# Minibinder variants against a phosphate acetyltransferase

Target, an alphaproteobacterial phosphate acetyltransferase or one domain of it: MLALGQTATITRQFSPEDLRGFAALTGFNAKEFTHLPEPLQAALFSYLLGVELPGRGTNYLKQEMDFLKPVPADETVTARLEITQLRPEKHLCDLATTLTNAAGEVLVTGRALVYVKDVENAF

Starting binder, 64 residues: QDELPKRYSVRVRLDEDTVVNIRRDGNRLYVEAKQKRPGIEPYEQVLKPLIREYAKARRAAAAQ

Folding the sequences together gives this model.
């Protein structure tokens, strides 16, 4: 059952192999990435939304991301979701989305709005 | 060059049921999915169009 203040996190360091795979997918050379590409940062939020919170059945509606500073390509980052609002009658869930480094610096802030009608035991 | 263009707006059709609108304003990125029926996971709705537009924007910046 979804609740205000409920959270999920994942900590990740992308390997050179991960960056090569992303480069191949996008047609770039991996050595062109001195910083972690923004889509890979966003992927961590997408993973959490679809796998952990709200989890399977989540349908994405809106997202805002503010990229506050460049992230080194080899940085260890933690993505965090927190439920900030629930509208059960509309099957809506708002979450804060935050990316931090090991020192606790905020690299990305933002929010996601998702539709949770198909999430088991959402409410 | 790792920076994306600071301002753009684009509408991306993923399939016949799903359209994603992507808008950038400075350091902020907005993504909105519109779909006729739910069931597409966040990875498909968010990440695929973001990767596509990221690649376009970087190539455009590199050409300058």
């Amino acid at each position: 059952m979804l609740a205000l203040g409920q959270t999920a996190t994942i900590t990740r360091q992308f390997s050179p192999e991960d960056l090569r795979g992303f480069a191949a997918l996008t047609g770039f050379n991996a050595k062109e990435f001195t910083h972690l590409p923004e889509p890979l940062q966003a992927a961590l939020f997408s993973y959490l939304l679809g796998v952990e919170l709200p989890g399977r059945g989540t349908n994405y509606l809106k997202q805002e991301m503010d990229f506050l500073k460049p992230v080194p390509a080899d940085e260890t980052v933690t993505a965090r979701l927190e439920i900030t609002q629930l509208r059960p009658e509309k099957h809506l869930c708002d979450l804060a989305t935050t990316l931090t480094n090991a020192a606790g610096e905020v690299l990305v802030t933002g929010r996601a709005l998702v539709y949770v009608k198909d999430v088991e035991n959402a409410f | 060059q790792d920076e994306l263009p600071k301002r753009y707006s684009v509408r991306v059709r993923l399939d016949e049921d799903t359209v994603v609108n992507i808008r950038r304003d400075g350091n902020r990125l907005y993504v909105e999915a519109k779909q006729k029926r739910p069931g597409i996971e966040p990875y498909e709705q968010v990440l695929k169009p973001l990767i596509r537009e990221y690649a376009k924007a970087r190539r455009a910046a590199a050409a300058q």

The site has a strand edge and a helical face. The binder's third strand pairs with the edge through backbone hydrogen bonds to target L61, Q63, M65 and F67. Its helix lies across target F22, T26, F28, P39 and A43, a largely nonpolar surface beside the acidic E38. All structures and binding outcomes here come from computation, not measurement. Each candidate is built on the incumbent, the best design so far, and compared with it.

## The strands and the facing helix

Candidate 1 makes the change R24Q in the binder's second strand, where arginine forms a salt bridge with target E38. The modelled interface deteriorates. The binder can no longer be placed reliably, which suggests that the charge pair helps anchor it and that a neutral amide cannot substitute.

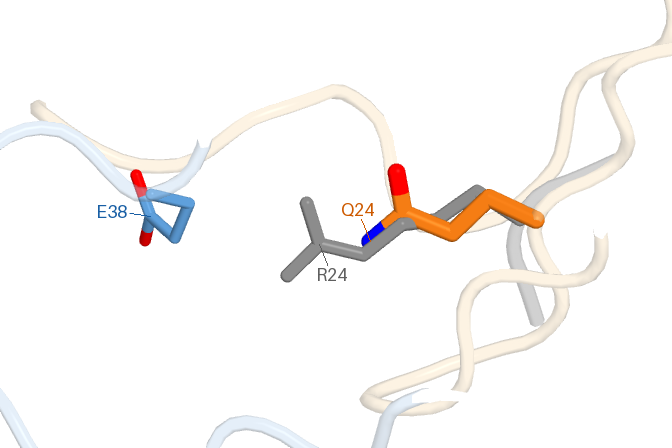
R24Q beside target E38, with the old side chain gray, the new one orange and the target blue. Each close-up shows one of several predicted models, with close polar atoms joined by dashes; a bond that most other predictions lack is treated as absent in the text.

Candidate 2 combines L4F, at a loop position that grazes target E38, with L47F, at a helix position resting on target A43. The pair is predicted to be harmless but no help, so the incumbent stays. Binder F4 remains peripheral and F47 adds target P39, while binder R58 loses target F33. Gain and loss may cancel.

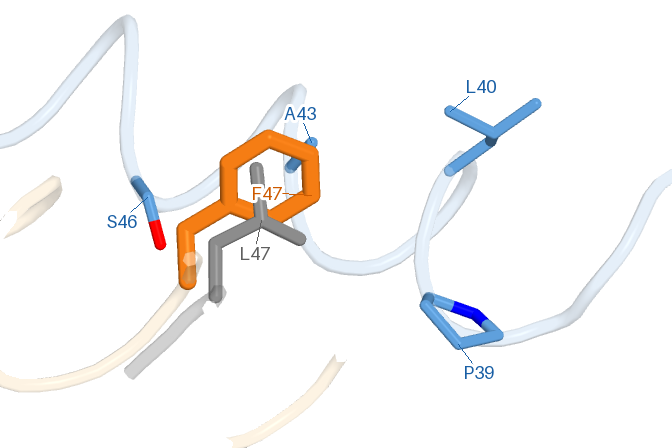
L47F with target P39, L40, A43 and S46.

Candidate 3 carries A33V in the third strand, where alanine touches target Y60 and shares a backbone hydrogen bond with L61. The modelled interface improves, and the change is kept. Valine preserves both contacts, and binder Q45 now meets target N59. A beta-branched side chain favors strand geometry and probably covers the tyrosine better.

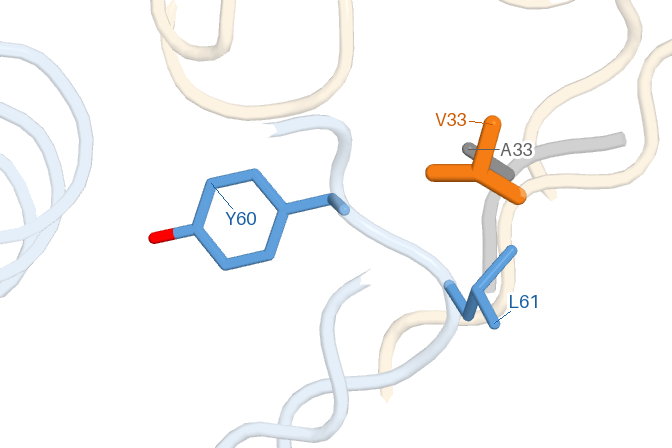
A33V with target Y60 and L61.

Candidate 4 pairs P38D with L50D. The loop proline lies against target N59 and Y115, and the helix leucine brushes target P39, A42 and M65. Together the changes are predicted to be very harmful. No dependable binding arrangement emerges. Burying a carboxylate near nonpolar residues is a plausible cost, as is losing the rigid proline, but the two cannot be separated.

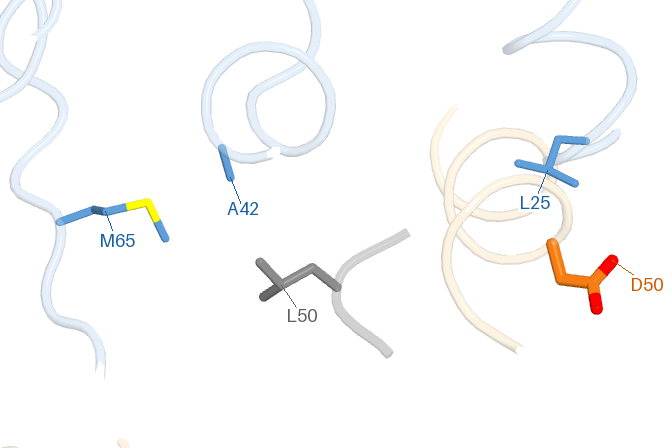
L50D laid onto the incumbent's pose, near target L25, A42 and M65.

Candidate 5 introduces L47V, at a leucine that touches target P39 and A43 in the incumbent. The modelled interface improves greatly, making this the new incumbent. Valine keeps only A43, while binder L50 gains target P39 and binder I51 gains target T26. The smaller side chain may let the helix settle differently. The contacts explain this only partly, since binder Y54 loses target F22 and P37, binder G39 loses its hydrogen bond to target N59, and binder E3 approaches the like-charged target E38.

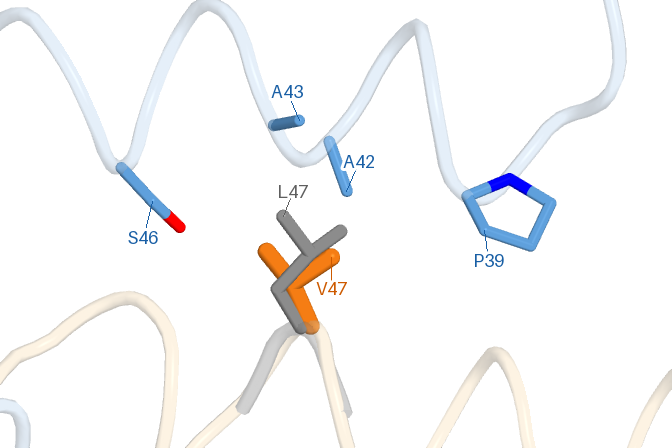
L47V with target P39, A42, A43 and S46.

## The N-terminal loop and the aromatic patch

Candidate 6 joins E3G with Y54W. The loop glutamate sits near target E38, while the helix tyrosine hydrogen-bonds to E38 and leans on it and P39. The combination is predicted to be helpful, and both changes carry forward. Tryptophan spreads across target F22, T26, F28, F33, P37 and P39. Binder D2 gains a hydrogen bond and packing with target H35, plus a backbone bond with E38, though binder R28 loses its salt bridge to target D66. Relieved repulsion and broader nonpolar burial could both contribute.

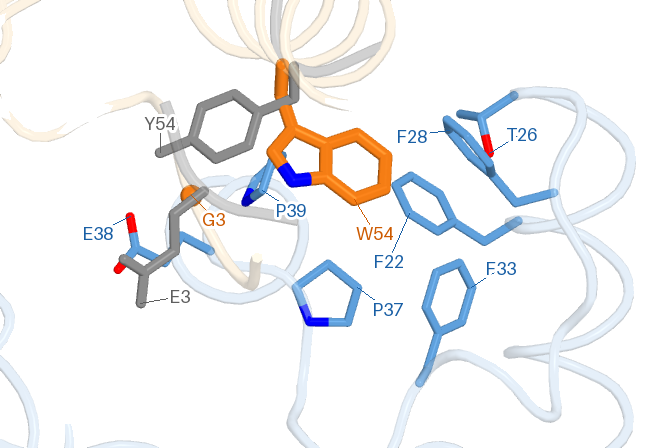
Y54W and E3G with target F22, T26, F28, F33, P37, E38 and P39.

Candidate 7, D2E, lengthens the aspartate that holds target H35 and E38. The modelled interface deteriorates sharply. Glutamate gives up both partners for a hydrogen bond to target T34. Because the charge is the same, side-chain reach is the likely issue.

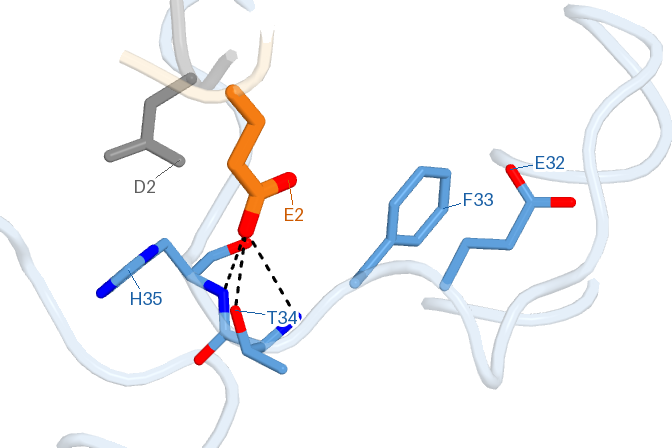
D2E near target F33, T34 and H35, with the incumbent laid onto the new pose.

Candidate 8 restores glutamate with G3E, where glycine only skims target E38. This is predicted to be strongly harmful. Glutamate makes scant contact with target H35, and binder D2 loses its hold on H35 and E38. Since binder W54 is retained, the comparison isolates glycine's value, which may lie in its flexibility or its lack of charge.

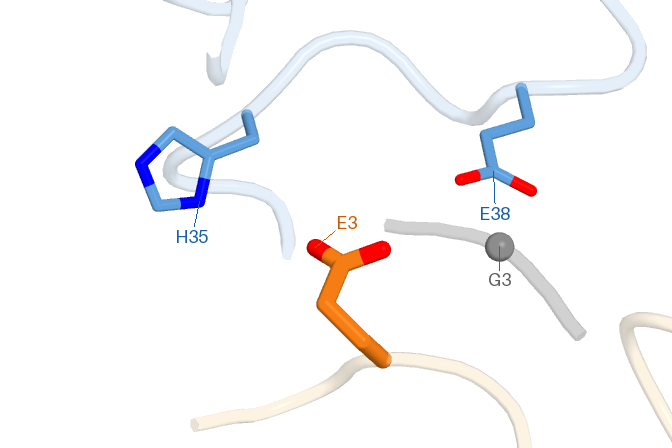
G3E near target H35 and E38, with the incumbent laid onto the new pose.

## Along the helix and the paired strand

Candidate 9, Y43F, removes the hydroxyl from a helix tyrosine that hardly reaches target S46. A large deterioration of the modelled interface follows. Phenylalanine is just as marginal there, so local contacts do not explain the result. Farther away, binder D2 loses its hydrogen bonds and binder R28 its salt bridge to target E64.

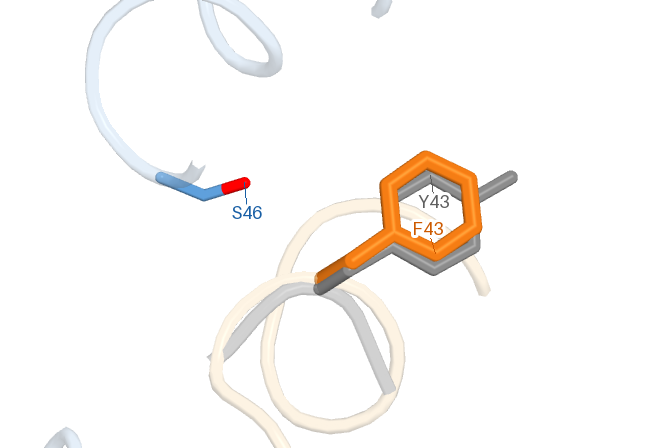
Y43F beside target S46.

Candidate 10 places L29V in the third strand, where leucine contacts target M65 and F67 and pairs with the M65 backbone. The change is predicted to be harmful. Valine keeps the backbone bond and F67 but seems too short to nestle against M65. Binder D2's hydrogen bonds and the salt bridge to target E64 also disappear.

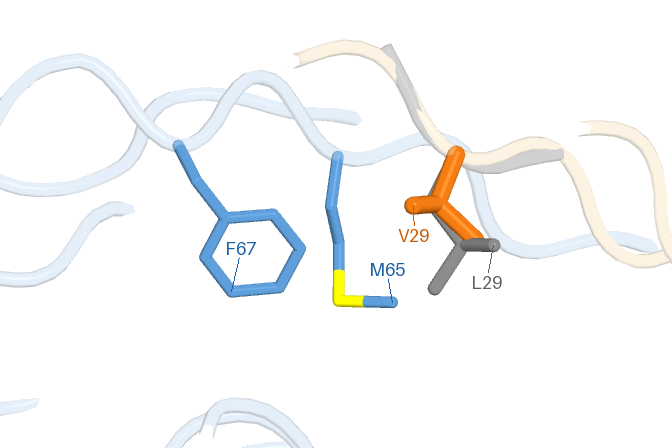
L29V with target M65 and F67.

Candidate 11 combines L29R and Y43I, replacing the leucine on target M65 and F67 and the tyrosine near target S46. The modelled interface deteriorates severely, and the binder's placement becomes uncertain. A charge probably suits that nonpolar spot poorly, but position 43 is sensitive too, so either change could be responsible.

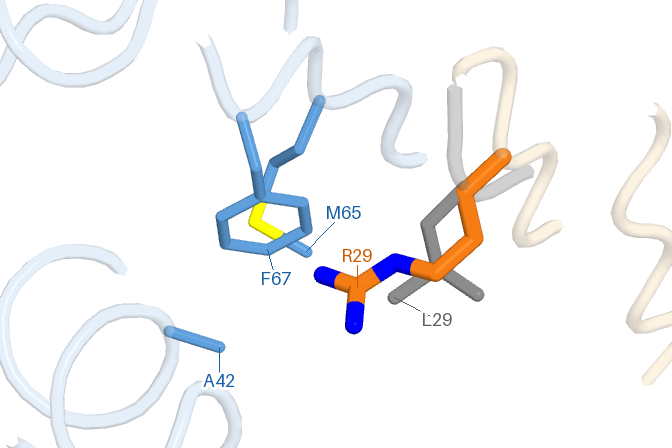
L29R laid onto the incumbent's pose, near target A42, M65 and F67.

Candidate 12 makes E32Q and R58L. The binder's strand glutamate lies against target K62, and its helix arginine touches target F28 and forms a salt bridge with the target's own E32. The pair is predicted to be very harmful. Glutamine only grazes target L61 and K62, leucine keeps F28 without the bridge, and binder D2 loses its backbone bond. Weaker charge complementarity at either position is a likely cause.

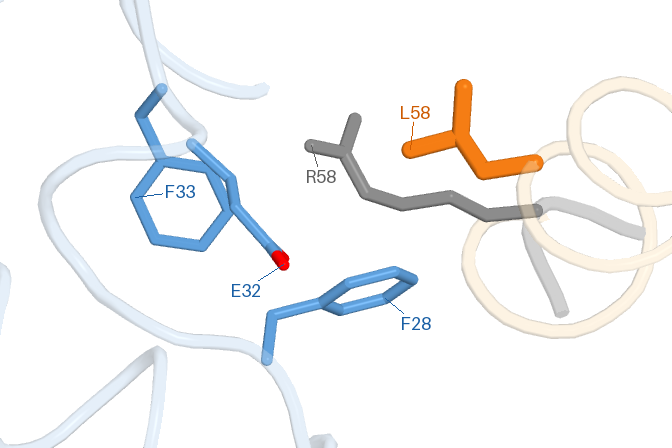
R58L with target F28, E32 and F33.

Candidate 13, P42K, replaces a proline early in the helix that sits against target S46, T58 and Y60. Here the modelled interface deteriorates. Lysine retains T58 and Y60 and hydrogen-bonds to the T58 backbone, but S46 is lost, and binder Q45 leaves target N59. The compact ring probably fits this surface better.

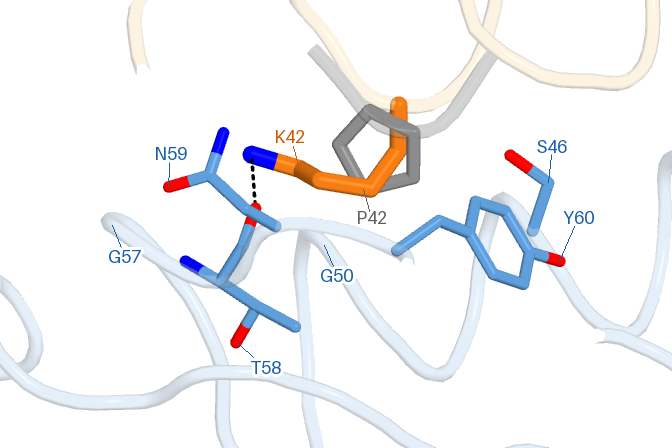
P42K with target S46, T58, N59 and Y60.

## The polar margins

Candidate 14 puts G3D at the loop glycine bordering target E38. It is predicted to be highly harmful. Aspartate finds no lasting partner, and binder D2 loses its backbone bond. Contacts from binder R28 to target E64 and binder L29 to target M65 go as well. As with glutamate, repulsion or reduced backbone freedom may displace the loop.

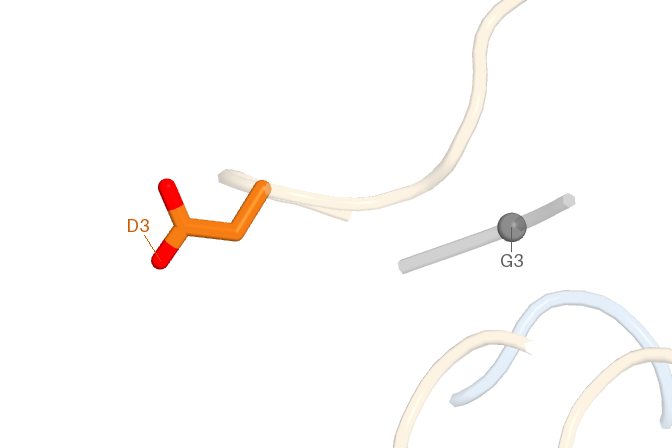
G3D with the incumbent laid onto the new pose and no target residue close enough to draw.

Candidate 15 couples D2E, at the aspartate on target H35 and E38, with I51L, at a helix isoleucine on target F22 and P39. The modelled interface deteriorates markedly. Glutamate bonds to target T34 and the H35 backbone but loses E38, while leucine keeps its partners and adds target T26. D2E alone is predicted to be very harmful, so I51L cannot be judged.

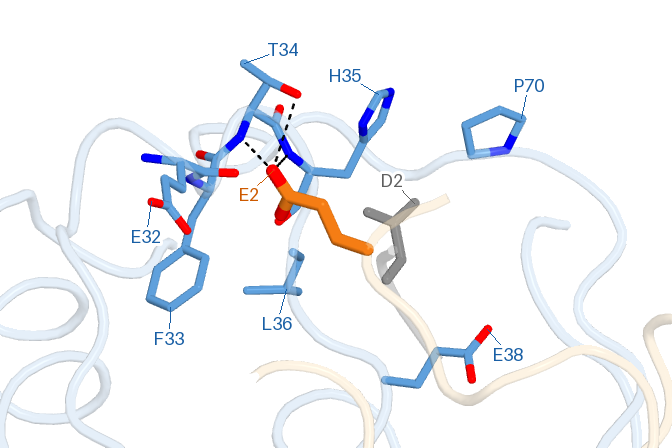
D2E with target T34, H35, L36 and E38.

Candidate 16 makes R28K in the third strand, where arginine forms a salt bridge with target E64 and rests on D66. The swap is predicted to be harmful. Lysine bridges to D66 but loses E64, suggesting that arginine's longer, broader side chain spans the two acids better.

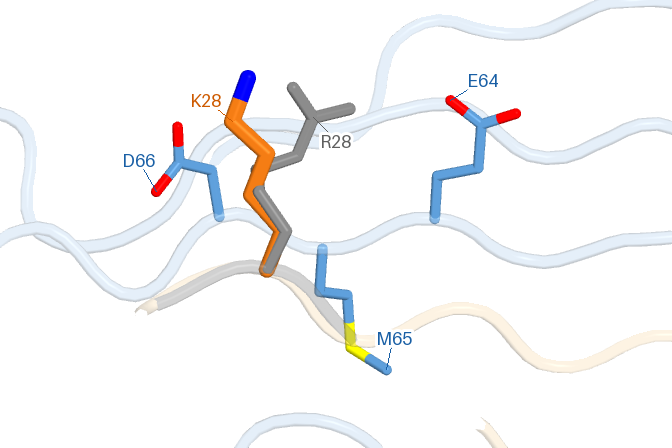
R28K with target E64, M65 and D66.

## The whole interface

The best design is candidate 6, carrying E3G, A33V, L47V and Y54W. Its modelled interface is confidently placed and greatly improved over the start.

Final binder: QDGLPKRYSVRVRLDEDTVVNIRRDGNRLYVEVKQKRPGIEPYEQVVKPLIREWAKARRAAAAQ

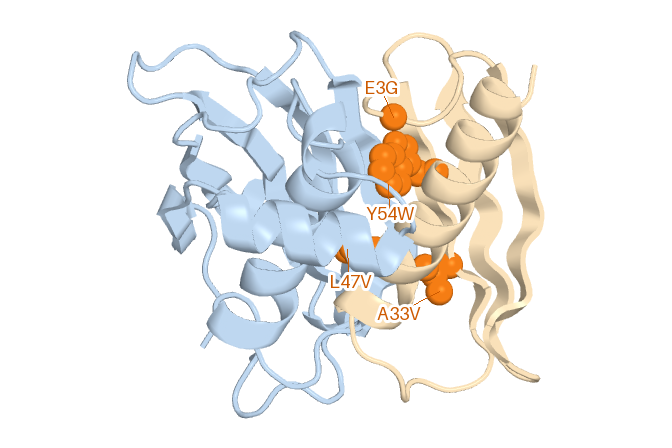
The final complex, with the target pale blue, the binder pale orange and the changed side chains as orange spheres.

The predictions favor a binder strand paired with target L61 through F67, with arginine at binder position 28 for the target's acids, leucine at 29 to reach target M65, and valine at 33 over target Y60. On the binder's helix they favor proline at 42, tyrosine at 43 and a small, branched valine at 47. Binder L50, I51 and W54 cover the nonpolar face, although tryptophan's own benefit is not isolated. Around target H35 and E38, they favor binder R24, a short aspartate at 2 and glycine at 3.

They disfavor an acid at binder position 3, a longer acid at 2, a neutral amide at 24, and lysine at 28 or 42. Adding charge at 29, 38 or 50, or removing it at 32 or 58, also looks unfavorable, though that evidence comes only from paired changes.